# Side-chain replacements in a minibinder against a UPF0033 domain

The target was a UPF0033 domain-containing protein from Anaerolineaceae, possibly a single domain of the full protein.

Target sequence: MSFDSFDAEQDCLGLSCPMVLLKTRSAMKKLEVAQVLKMVTTDPNAVLDVEAWTSGLGHELLGCEQDGDIFTFFIRKNR

Starting design, a 90-residue helical minibinder: SRRERELRRFEREFERALRLLISDPELLRRNRRRVRREARENFREGRREGHSPFDILLTILISVLRALLGLSFEEAERRADEAAREVMGQ

Folding the sequences together gives this model.
Amino acid sequence: MSFDSFDAEQDCLGLSCPMVLLKTRSAMKKLEVAQVLKMVTTDPNAVLDVEAWTSGLGHELLGCEQDGDIFTFFIRKNR
Amino acid sequence: SRRERELRRFEREFERALRLLISDPELLRRNRRRVRREARENFREGRREGHSPFDILLTILISVLRALLGLSFEEAERRADEAAREVMGQ
């Protein structure tokens, strides 16, 4: 369900903060409320930051998956 | 060049914002060289990717505040947004 249900993708492989945050914020601005962003990154520090800023911005982190060094986040725009 | 003028403007704005945000002069002095270098690198990359100078500055300041002051994301964003708007005249 969460893996097949998204409206946009954001590739952040090989990037570190703050670039992951910058690109993810930009991608979220382009969505409508209720739409879902799939974001992929290799930065383990992103795991801590993504949950914090999704909550802080009023969005919802639907899920996080890890496959080796690749982390995948599904973020729903709530505001 | 246009790119070089834009980078120099960003650097001045970033330095001004740091001074507004970080009152501990020793903390700022210990970290200034590193955060400026990282900010330059991120600004160049963000512009190459088509992001606005404001969004780049805001995001870099948030990261710096969280790393140096340990602020929550919400507080870092609030302070960074205020400083970015001040130094860029927005």

The target's site was mostly helical. It combined a nonpolar surface (P18, M19, L21, L22, A52, W53, G56, L57) with the basic residues K23, R25 and K29 and the acidic D49. The binder faced it with helices 2, 3 and 4 and the loop after helix 2. All structures and binding outcomes here were computed, and none was measured. Each variant was made from the running best, initially the starting design.

## 1. L to I at position 58 and E to R at position 77

This variant was predicted to bind more weakly than the running best. Binder L58, in helix 3, had only grazed target R25, while binder E77, in helix 4, had formed a salt bridge with it. The variant could not be placed reliably on the target. Repulsion between the two arginines was plausible, but could not be separated from the effect of I58. Neither replacement was kept.

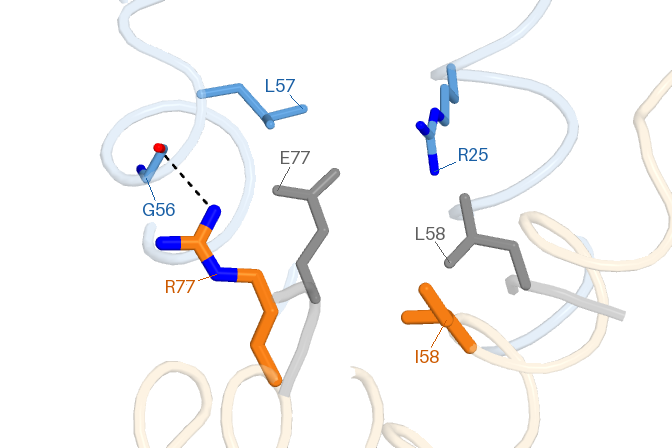
E to R at 77 and L to I at 58 near target R25, G56 and L57, with old side chains gray, new ones orange and target residues blue. The close-ups each come from a single predicted structure, whose polar contacts are dashed; the discussion ignores those that don't recur across predictions.

## 2. H to K at position 51 and L to Q at position 58

Predicted binding was greatly diminished by this pair, which was discarded. Binder H51, in the loop, had rested against target L22 and K23, and no dependable complex emerged for the variant. A lysine there may have been repelled by target K23, although the polar Q58 could also have contributed.

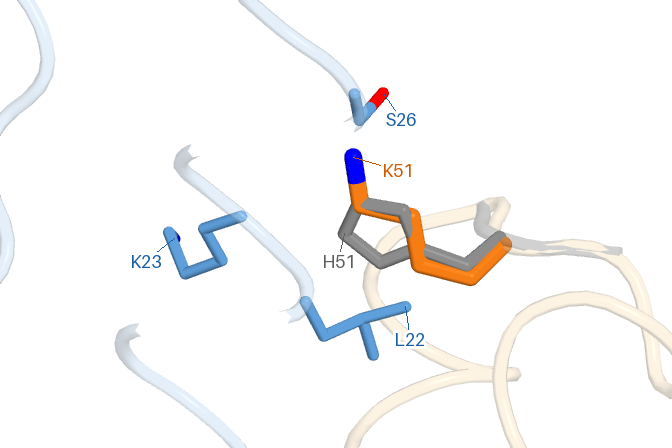
H to K at 51, overlaid on the earlier design's pose, with target L22, K23 and S26.

## 3. T to S at position 59

The variant showed essentially unchanged predicted binding and was not kept. Binder T59, in helix 3, had nestled against target P18, L21 and L22. Serine, lacking threonine's methyl group, retained only L22. Binder I62 picked up L21, which perhaps compensated.

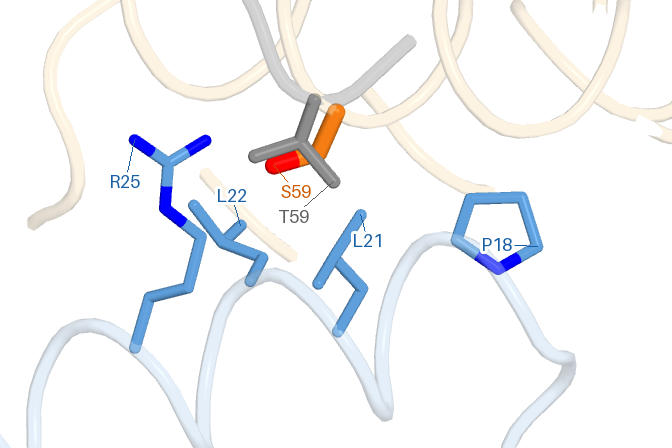
T to S at 59, with target P18, L21, L22 and R25.

## 4. E to R at position 49

This replacement was expected to weaken binding sharply, and it was dropped. Binder E49, in helix 2, had formed a salt bridge with target K23. With arginine, the binder's placement became uncertain. The likely cause was that an attraction had become a repulsion between positive charges.

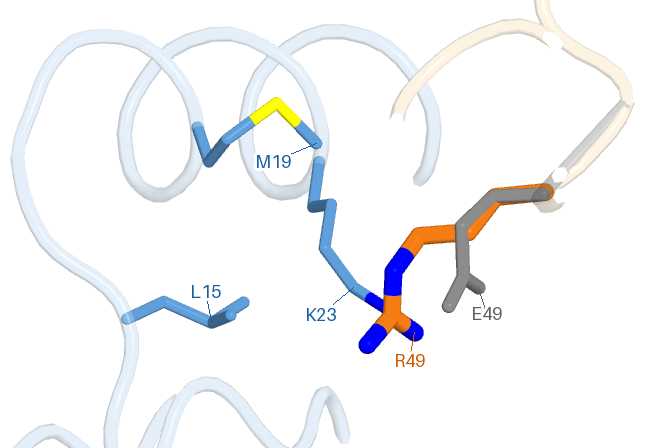
E to R at 49, overlaid on the earlier design's pose, with target L15, M19 and K23.

## 5. E to Q at position 49 and F to V at position 73

In predicted binding, these replacements left the binder on par with the running best, which stayed in place. Binder Q49 exchanged the salt bridge to target K23 for a hydrogen bond, suggesting that a neutral polar partner could serve where a positive one had not.

In helix 4, binder F73 had covered target L21, A52, W53 and L57. The smaller valine lost L21, kept the rest and added G56. Binder E77 gained a hydrogen bond to target W53 and contact with L57, while binder T59 and S63 left target P18. Gains and losses may have cancelled.

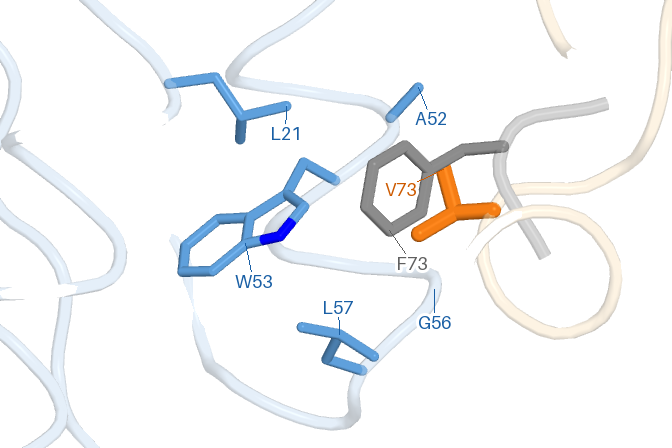
F to V at 73, with target L21, A52, W53, G56 and L57.

## 6. V to I at position 64 and R to K at position 66

This variant was predicted to bind about as well as the running best and was set aside. Both positions lay in helix 3. Neither residue at 64 touched the target consistently, and lysine at 66 preserved arginine's salt bridge to target D49, as suited a charge-conserving replacement. Binder I62 gained target L21, while the binder's T59 lost target P18 and its E77 lost the bridge to target R25.

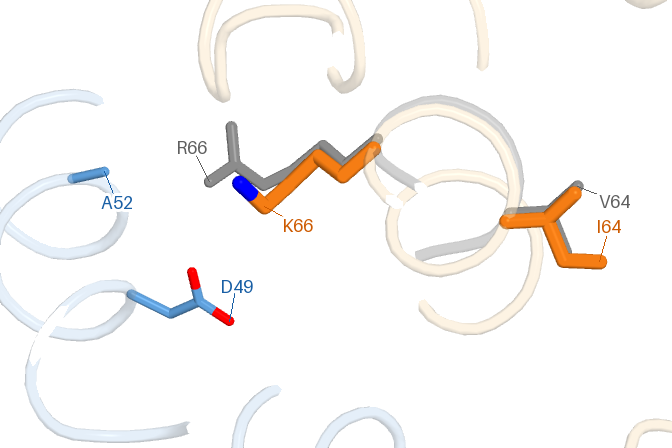
R to K at 66 and V to I at 64, with target D49 and A52.

## 7. E to N at position 74

Computed binding was largely unaffected, so the replacement was not kept. Binder E74, in helix 4, had merely brushed target G56, and asparagine brushed A52 and G56. Binder I62 again reached target L21. With no salt bridge to lose, the charge at 74 apparently mattered little.

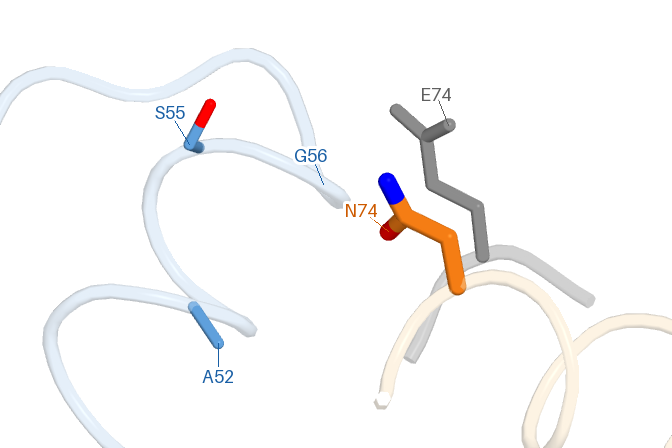
E to N at 74, with target A52, S55 and G56.

## 8. I to R at position 56

The variant showed far poorer predicted binding and was discarded. Binder I56, in helix 3, had only skimmed target L22, yet the variant had no reliable position on the target. That faint contact did not explain so large a loss. The isoleucine may have supported the binder's own helix packing, which a charged side chain could disturb.

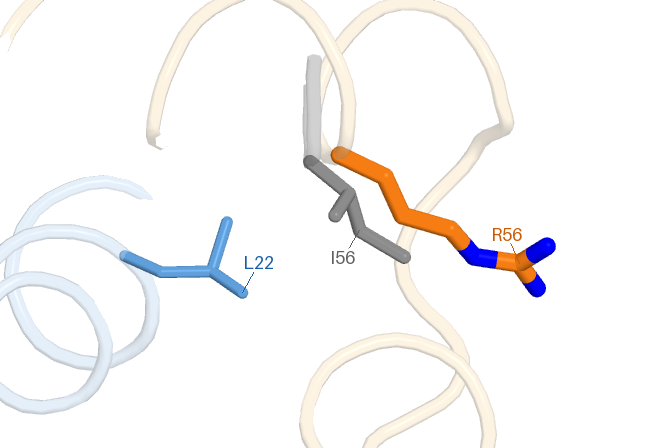
I to R at 56, overlaid on the earlier design's pose, with target L22.

## 9. I to E at position 56 and S to A at position 63

This pair was expected to weaken binding severely and was dropped. Binder I56 had been near target L22, and binder S63, also in helix 3, had lain against target P18. Again no trustworthy complex emerged. Losses with both charges at 56 suggested a need for a nonpolar residue, though this variant could not exclude a part for A63.

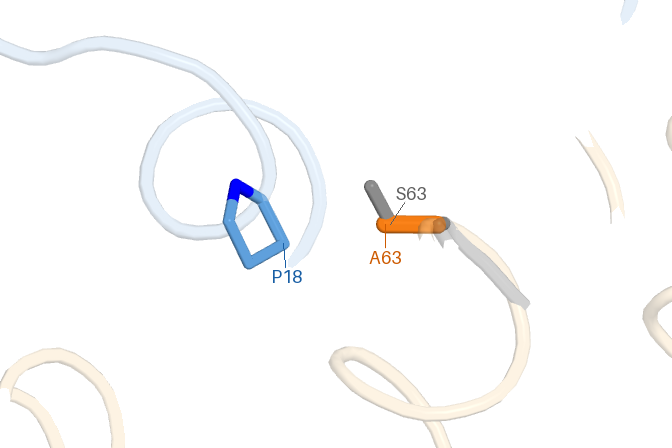
S to A at 63, overlaid on the earlier design's pose, with target P18.

## 10. L to F at position 58

This replacement left the binder level with the running best in predicted binding, and it was not adopted. The binder's new phenylalanine lay against target R25, which leucine had hardly reached. However, binder E77 lost its salt bridge to that arginine, so one interaction seemed to have been traded for another.

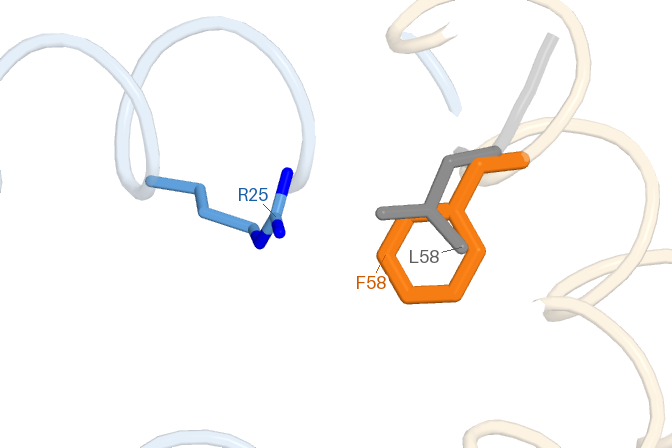
L to F at 58, with target R25.

## 11. L to D at position 58 and S to A at position 63

The variant was predicted to bind much like the running best and was not carried forward. Binder D58 formed a salt bridge with target R25, and binder T59 added a hydrogen bond to it. Meanwhile T59 lost target P18, and binder A63 touched that proline more faintly than serine had. Since A63 allowed a well-defined complex here, E56 became the likelier cause of the loss in variant 9.

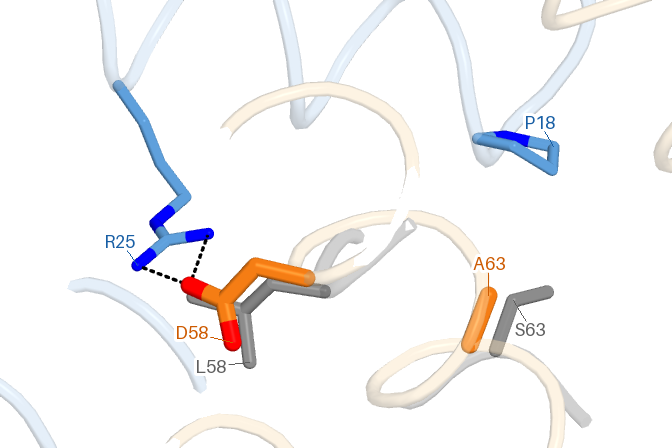
L to D at 58 and S to A at 63, with target P18 and R25.

## 12. L to Y at position 58

Modelled binding was about the same with this replacement, which was set aside. Like leucine, the binder's tyrosine scarcely met target R25. Binder F73 lost target L21, and binder E77 lost its bridge to target R25. Neither aromatic ring at 58 had brought a net benefit.

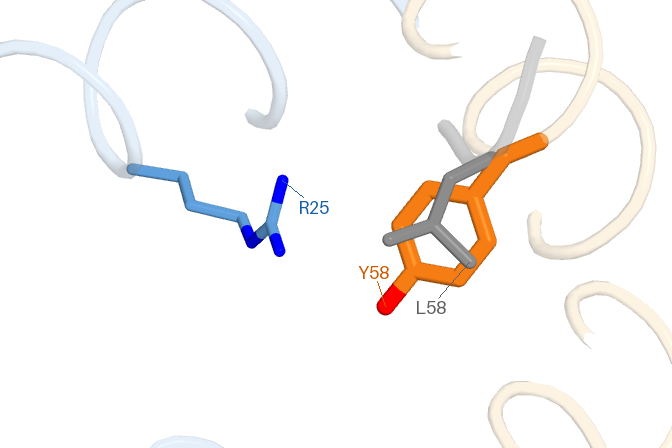
L to Y at 58, with target R25.

## 13. L to D at position 58

This variant showed better predicted binding and became the running best. In place of leucine's marginal contact, binder D58 made a salt bridge with target R25, to which binder T59 also hydrogen-bonded. These polar interactions apparently outweighed the contacts lost between binder N42 and target M19, and between binder T59 and S63 and target P18. Variant 11 differed only in carrying A63, so that alanine seemed to have offset the aspartate's benefit.

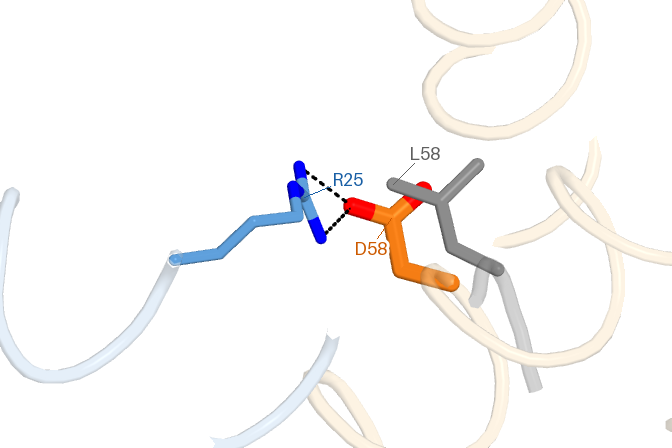
L to D at 58, with target R25.

## 14. E to M at position 45 and E to L at position 77

This pair was expected to strengthen binding, and both replacements joined D58 in the running best. Binder M45, in helix 2, lay against target M19 as glutamate had, but offered it a nonpolar partner. Binder E77 had by then been bridging to target R25 and R79 and contacting L57, whereas leucine only grazed R25 and L57.

Elsewhere, packing returned between binder N42 and target M19, binder T59 and target P18, and binder F73 and target L57. With D58 serving target R25, the glutamate's bridges may have been dispensable. Neither replacement could be credited alone.

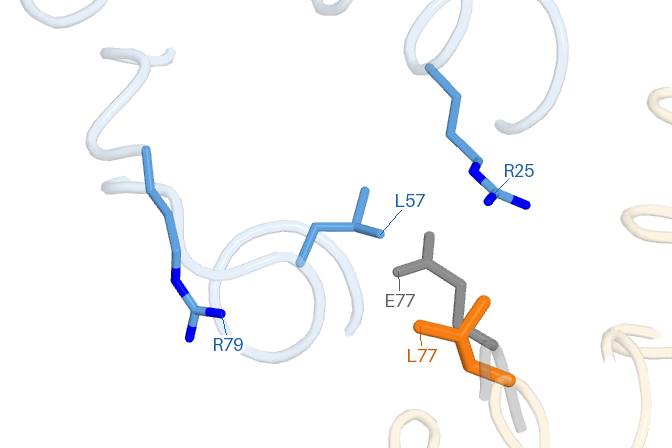
E to L at 77, with target R25, L57 and R79.

## 15. R to Y at position 66 and A to H at position 67

In predicted binding, these helix 3 replacements made the binder superior to the running best, and both were carried forward. Binder R66 no longer bridged to target D49, having only slight contact with it and A52. Tyrosine settled against target A52, whose small nonpolar side chain could suit a ring. Binder H67 lightly reached target C17 and D49, where alanine had made no lasting contact, and binder L77 closed onto target L57. Fuller coverage of the surface probably helped, but the two contributions were not separated.

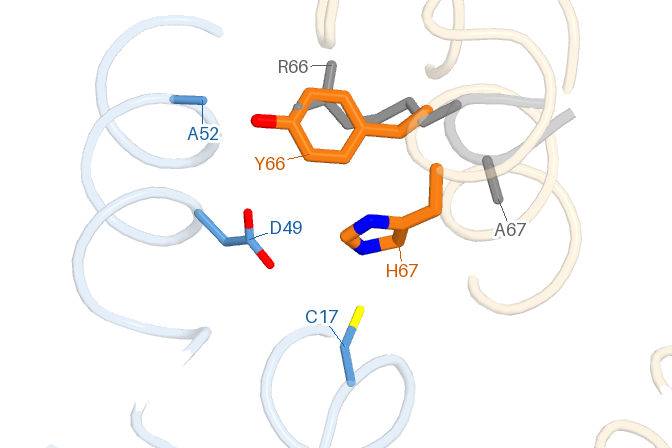
R to Y at 66 and A to H at 67, with target C17, D49 and A52.

## 16. H to E at position 51 and S to I at position 63

This variant was predicted to bind far more weakly than the running best and was discarded. Binder H51 had lain against target L22 and K23. Glutamate kept L22, formed a salt bridge with K23 and hydrogen-bonded to target S26. Binder I63 met target L21, whereas serine had skimmed C17 and P18.

The binder's E49 and D58 gained packing with target M19 and R25, respectively, but its N42, T59 and F73 lost target M19, P18 and G56. The bulkier isoleucine may have shifted the interface, though either replacement could have been responsible. A new salt bridge had not guaranteed a gain.

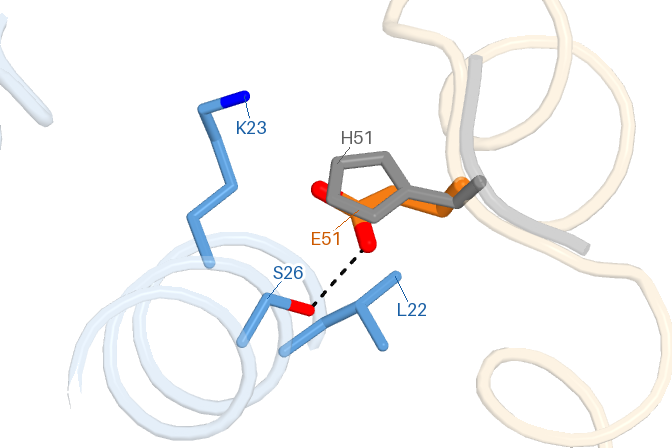
H to E at 51, with target L22, K23 and S26.

## What this target wanted from a binder

The best design overall was variant 15, carrying M45, D58, Y66, H67 and L77. Its interface was modelled with confidence, and its predicted binding was far better than the starting design's.

Final sequence: SRRERELRRFEREFERALRLLISDPELLRRNRRRVRREARENFRMGRREGHSPFDILDTILISVLYHLLGLSFEEALRRADEAAREVMGQ

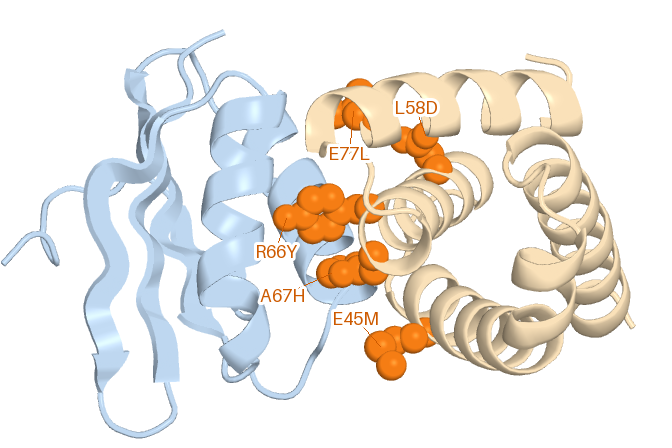
The whole final complex, with the target pale blue, the binder pale orange and side chains that differ from the start as orange spheres.

The predictions favored acidic partners for the target's basic residues: binder E49 for K23, D55 for K29 and D58 for R25. The aspartate at 58 was the only replacement shown to help on its own.

They also favored close, uncharged cover for the nonpolar surface. Binder N42 and M45 served target M19, with N42 also on P18, and binder T59 covered target P18, L21 and L22. Binder Y66 met target A52, while binder F73 spanned target L21, A52, W53, G56 and L57, with binder L77 also on L57. Smaller residues at 59 and 73 were tolerated without gain.

The predictions argued against arginine at binder position 49 and a charged residue at 56. Less certainly, since the evidence came from paired replacements, they favored avoiding arginine at 77 and retaining histidine at 51 and serine at 63.